The binder covered a patch of helix, strand and loop on an endolysin, where exposed hydrophobic side chains lay beside charged and polar ones. All structures and binding outcomes here were computed predictions, not experimental measurements.

Target sequence: MEEGKKMLKQRLLILGATVALATAGSHIGTKEGLSLTPYQDQGGVSTWCYGQTQGIPKMRYTQEECDKDLLAMTNEYMQAVRPYLRKDTPDTVVAAFTSTAVNIGKSGWRGSQFTKQYVDAPYMDALRAGKWREACNAIEAPWKGKYGMAPGYKATIGGYPSKGLGNRRASDAALCRSGL

Starting 64-residue minibinder: MVLEEVKEFFSGYPGVRVYRDGDAIVVEVYPNESDPDKSESYYESMVRYLSRLYDQEIRLRIIR

The predicted pose of the binder on its target:
């Protein structure tokens, strides 16, 4: 897994990715795994490349085609998070919050709308202040779901705490801290 | 009710005590017993987050 992640990162850099983009892309791609042909996931959703589900798949892809698809998807999410990040944000921090946004969503990663107010995610003040380690640690902050306390920000499925999503938050937090 | 949720939030954090003091909730952090990778600033951020989330006065105290 670690060797495969380094090889994927290298291929993404060769394809012209920035360090931040290649870092995020290799992290995400390793979590999703690679399939050169479409398959049905547990929910019956057609899935291919590095977890792509959008659009109509071809019967077969090359590794380079999937790597390019991974870069495009990763870049889309990175562009969605960058407006809320300082220009001096370290590459691993940018990459980690890109990865978090892929899982939580382009709007949901920043916080939640409640009846009386919008509440920023627990890492947003730290991100704005340039307190990078504090922001990274807050990715794993407990989250009160409908049916219990989740082990990481919005680490729930249908309101239930998810250990798998908690592990994903811990992995993002570790990536985040890795360049500090 | 809010007190119990704040207690649950910090239940996995070593060296942290949570109690009510009048209308406020107090979060006490004991640095000698707490996670060395989590700074006073981290706990300030968490307390501010929880205060907004629950519309509740929450105070941080660092007990050295």

Initially, the binder's first helix rested on target Pro142 and Met149. Its second helix ran from target Lys131 and Glu134 across Pro122 to Phe114 and Gln117.

With leucine in place of Asp55, the first candidate outperformed the starting design in predicted binding. The aspartate, in a binder loop, had made no lasting contact, whereas leucine lay against target Lys116 and Gln117. Binder Leu53 also gained a backbone hydrogen bond to Gln117. The nonpolar side chain probably suited the methylene groups of these target residues, and it was carried forward.

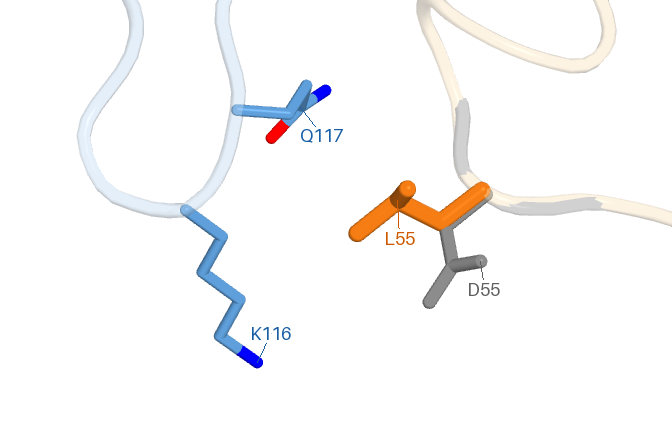
Leucine in place of Asp55 beside target Lys116 and Gln117, with the old side chain gray, the new one orange and target residues blue. Here and below, any dashes link polar atoms that lie close in one sampled model; the text counts only contacts that most of the models share.

The outcome of valine in place of Lys38 and asparagine in place of Leu53 was a large predicted loss of binding. No reliable pose emerged. Lys38 had only grazed target Asn137, while Leu53 had nestled against target Phe114 and Val119. A polar amide may have suited that hydrophobic pair poorly, although the mutations were not separated.

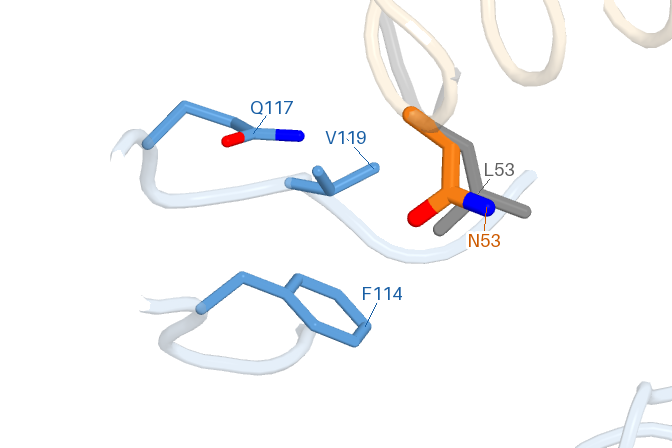
Asparagine in place of Leu53, overlaid on the earlier pose, with target Phe114, Gln117 and Val119.

The candidate with lysine in place of Pro31 stood far below the best design so far in predicted binding. Neither residue held a steady target contact, yet the pose shifted and binder Arg48 lost its salt bridge to target Asp125. Direct contacts at position 31 did not explain the result.

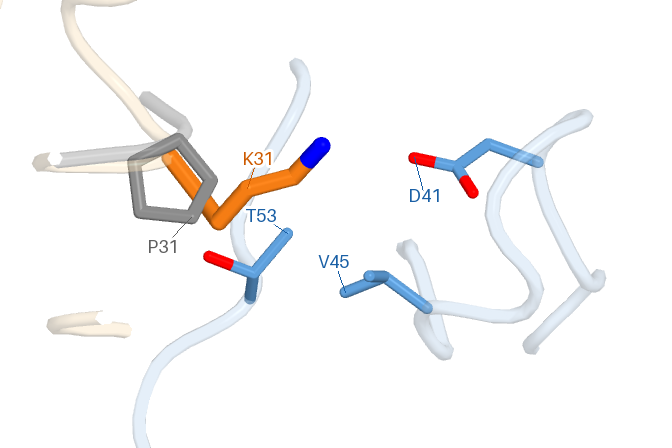
Lysine in place of Pro31, with the old binder overlaid on the new pose, near target Asp41, Val45 and Thr53.

Incorporating valine in place of Gly12 and lysine in place of Arg17 boosted predicted affinity. Valine, in the first helix, reached target Pro142, which glycine had not, and binder Lys38 settled against target Asn137. Strand position 17 made no steady contact before or after. Added nonpolar contact with the proline ring was a plausible cause, though neither mutation was tested alone. Both joined Leu55 in the best design so far.

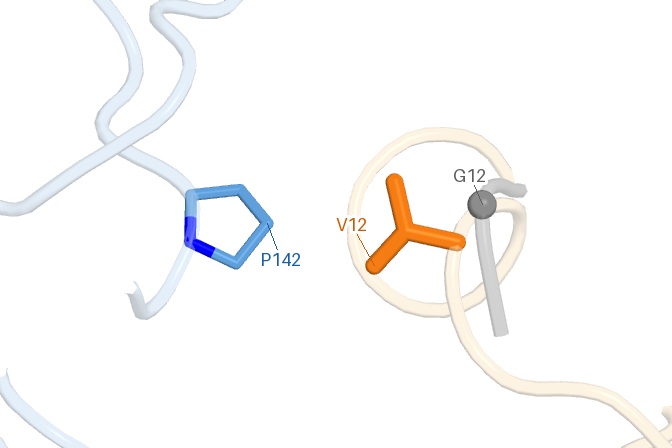
Valine in place of Gly12, with target Pro142.

Tyrosine in place of Lys38 was a predicted setback. The lysine had leaned on target Asn137, but tyrosine found no steady partner. Hydrogen bonds from binder Asp37 to target Asn137 and binder Ser41 to target Lys131 disappeared, as did binder Tyr13's contact with target Pro142, although binder Ser39 gained packing against target Glu134. The ring may have fitted this loop less well than a flexible chain.

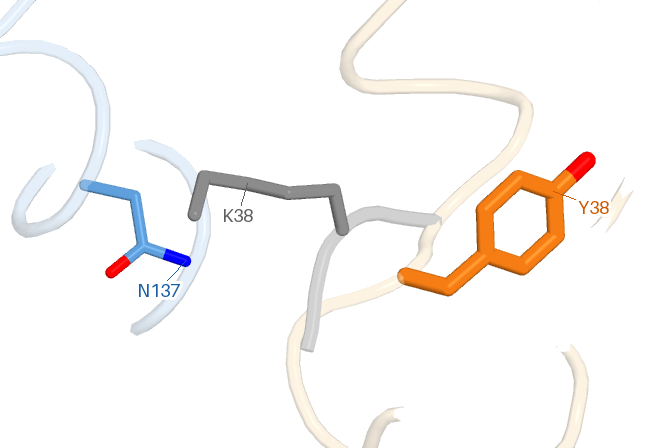
Tyrosine in place of Lys38, with target Asn137.

With tyrosine in place of Lys38 and alanine in place of Ser45, the binder was predicted to underperform the best design so far by a wide margin. It could not be placed with confidence. Ser45, in the second helix, had only brushed target Pro122, so its contacts did not explain why the pair fared worse than tyrosine alone.

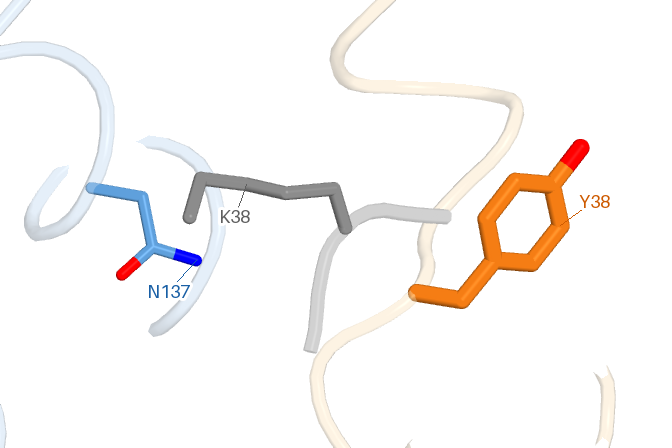
Tyrosine in place of Lys38, overlaid on the earlier pose, with target Asn137.

The outcome of phenylalanine in place of both Tyr42 and Leu55 was a large loss of computed binding. Phe42 still lay against target Glu134, Asn137 and Ala138 but lacked the tyrosine's backbone hydrogen bond to Glu134. Phe55 still met target Lys116 and Gln117, but binder Leu53 lost its bond to Gln117. Either missing bond could have mattered, and new packing by binder Ser41 and Met46 did not compensate.

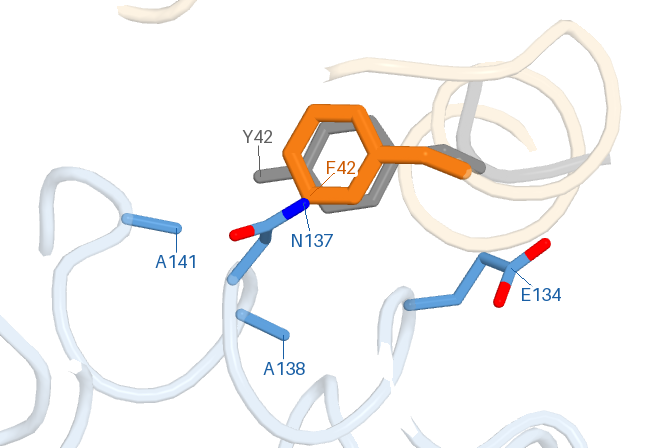
Phenylalanine in place of Tyr42, with target Glu134, Asn137, Ala138 and Ala141.

Glutamine in place of Glu5 left predicted binding far below that of the best design so far. The glutamate, in the first helix, had packed against target Lys144 and formed a salt bridge with it. Glutamine merely skimmed Lys144 and target Met149, and binder Tyr42 lost its bond to target Glu134. Since the two side chains are similar in size, the negative charge was probably what mattered.

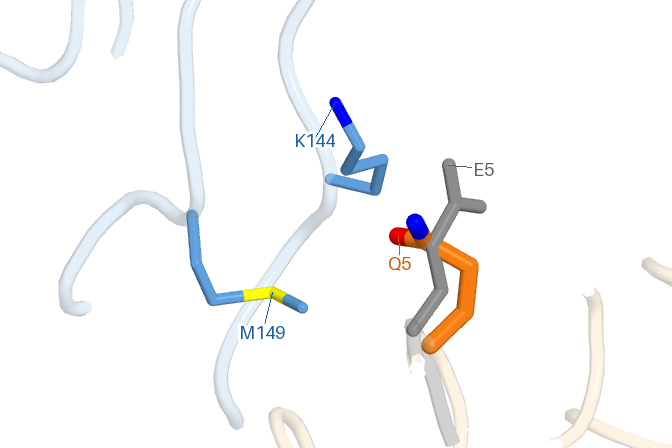
Glutamine in place of Glu5, with target Lys144 and Met149.

Incorporating lysine in place of Pro14 and aspartate in place of Asn32 sharply reduced predicted affinity. No dependable pose remained. Neither original loop residue had steadily touched the target, so contacts offered no explanation, though altered loop shape was a possibility.

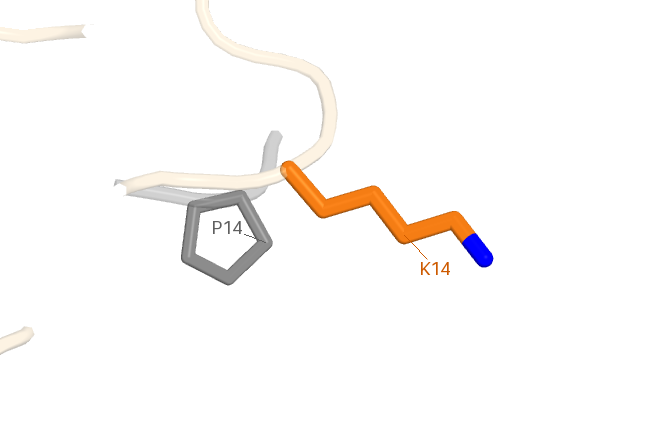
Lysine in place of Pro14, overlaid on the earlier pose, with no target residue close enough to draw.

Lysine in place of Glu5, together with alanine in place of Arg48, was a major predicted setback. The pose became uncertain. The original residues had formed salt bridges with target Lys144 and Asp125, respectively, and neither replacement could do so. Lys5 may also have repelled Lys144, consistent with a need for negative charge at that position.

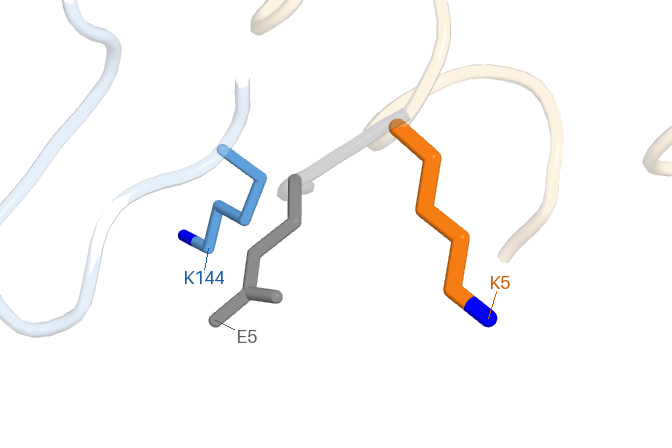
Lysine in place of Glu5, with target Lys144.

With alanine in place of Leu55, the binder underperformed the best design so far in modelled binding. Alanine lost touch with target Lys116 and Gln117, and hydrogen bonds from binder Leu53 to Gln117 and binder Ser39 to target Glu134 disappeared. A methyl group was apparently too short, suggesting that leucine had done more than remove the original charge.

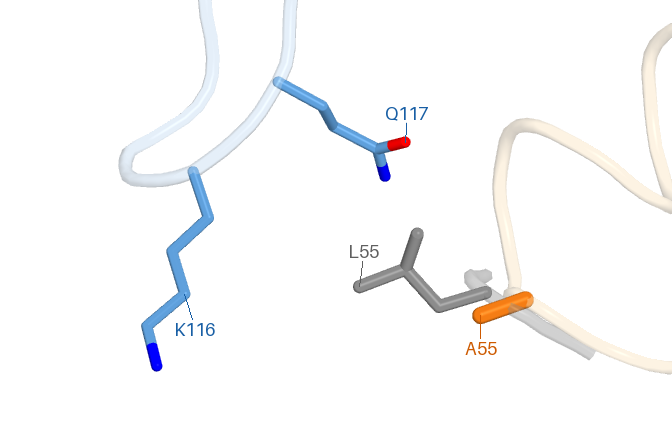
Alanine in place of Leu55, with target Lys116 and Gln117.

The outcome of lysine in place of both Ser11 and Pro31 was no real change in predicted binding, and the pair was not kept. Neither position steadily contacted the target before or after. Lys31 had been very costly on its own in an earlier design, so its effect seemed to depend on the surrounding sequence.

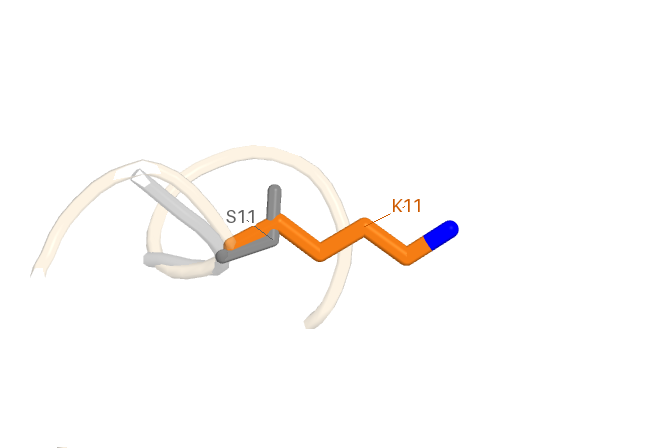
Lysine in place of Ser11, with no target residue close enough to draw.

The candidate with serine in place of Asp37 and methionine in place of Leu55 fell short of the best design so far in predicted binding. Serine preserved the backbone hydrogen bond to target Asn137, and methionine still touched target Lys116 and Gln117. However, binder Leu53 again lost its bond to Gln117. Leucine's shape may have supported that bond better, though the serine could also have contributed.

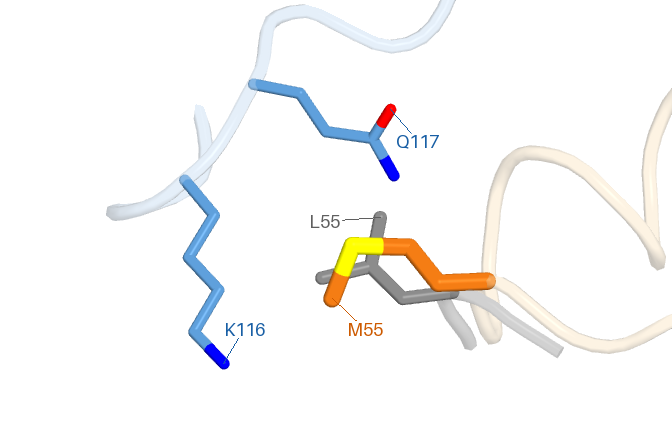
Methionine in place of Leu55, with target Lys116 and Gln117.

Incorporating alanine in place of Arg48 and isoleucine in place of Leu53 left predicted affinity about the same, and neither was retained. Isoleucine maintained the contacts with target Phe114, Val119 and Gln117. The salt bridge to target Asp125 vanished, along with contacts from binder Phe9 to target Ala141 and binder Ser39 to target Glu134, while binder Tyr54 reached target Lys144. That salt bridge thus appeared dispensable, at least in this combination.

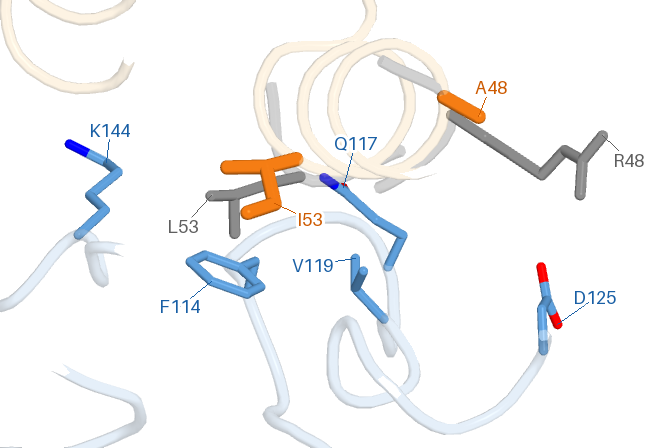
Isoleucine in place of Leu53 and alanine in place of Arg48, with target Phe114, Gln117, Val119, Asp125 and Lys144.

Tyrosine in place of Arg52 was predicted to be a severe setback. The arginine, late in the second helix, had made a backbone hydrogen bond to target Gln117, whereas tyrosine held no steady contact. Binder Ser39 and Tyr42 also lost their bonds to target Glu134, suggesting that the ring disturbed the seating of the whole helix.

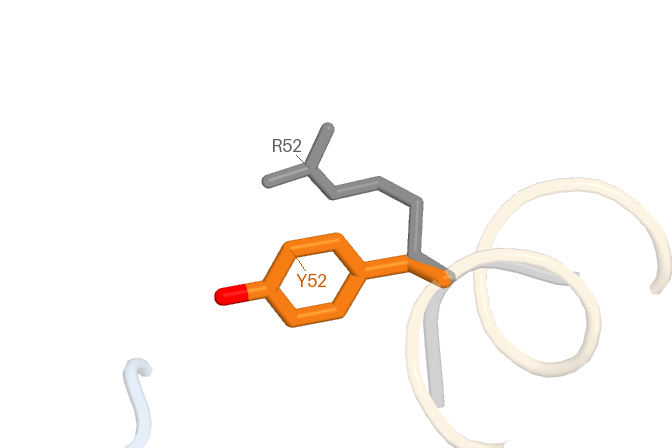
Tyrosine in place of Arg52, with the old binder overlaid on the new pose and no target residue close enough to draw.

With methionine in place of Phe9 and arginine in place of Lys38, the binder greatly underperformed the best design so far in predicted binding. Methionine kept the ring's contact with target Pro142 but not Ala141. Arginine stayed against target Asn137 and added a salt bridge to target Glu140, while binder Met46 and Tyr49 gained contacts with target Ala141 and Trp143. However, binder Tyr13 and Leu55 parted from target Pro142 and Lys116, respectively, and binder Leu53 lost its bond to target Gln117. These losses apparently outweighed the gains, though neither mutation could be singled out.

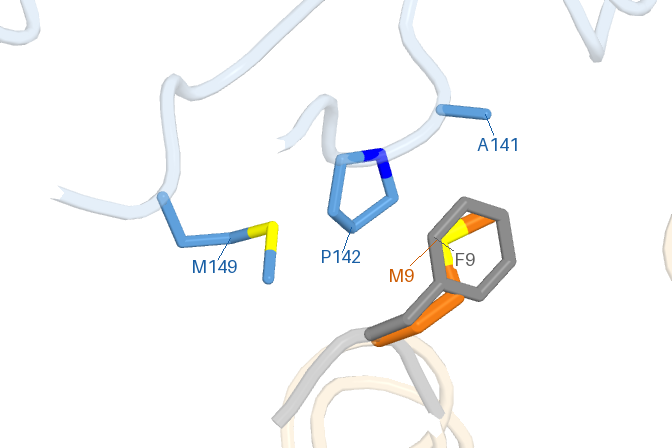
Methionine in place of Phe9, with target Ala141, Pro142 and Met149.

The best design overall carried valine in place of Gly12, lysine in place of Arg17 and leucine in place of Asp55. Its predicted binding was far better than that of the starting design, and its interface was modelled with confidence.

Final sequence: MVLEEVKEFFSVYPGVKVYRDGDAIVVEVYPNESDPDKSESYYESMVRYLSRLYLQEIRLRIIR

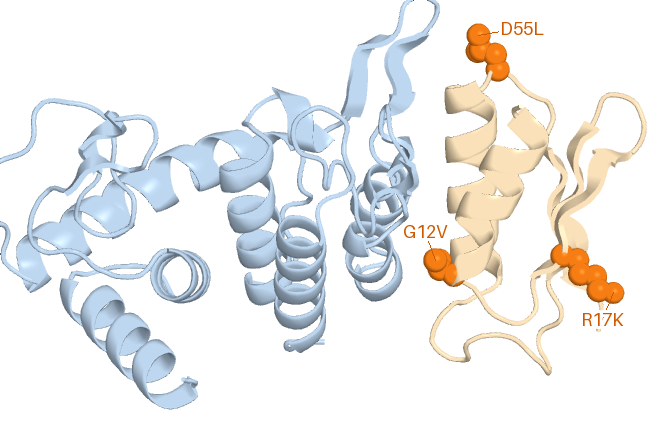
The final complex, with the target pale blue, the binder pale orange and the side chains that differ from the start as orange spheres.

Overall, the predictions favored a binder with glutamate at position 5 facing target Lys144, and with Phe9, Val12 and Tyr13 providing nonpolar cover for target Pro142. Along the second helix, binder Tyr42 lay against target Glu134, Asn137 and Ala138, while binder Met46 and Tyr49, neither of them varied, covered target Pro122. Around target Phe114 to Val119, the predictions favored arginine at binder position 52, a branched hydrophobic residue at 53 and leucine at 55, with the backbone hydrogen bonds to target Gln117 intact. They disfavored neutralizing Glu5, placing tyrosine at 38 or 52, and using alanine or aspartate at 55. Replacing the binder's loop prolines also carried risk, even where they made no steady contact with the target.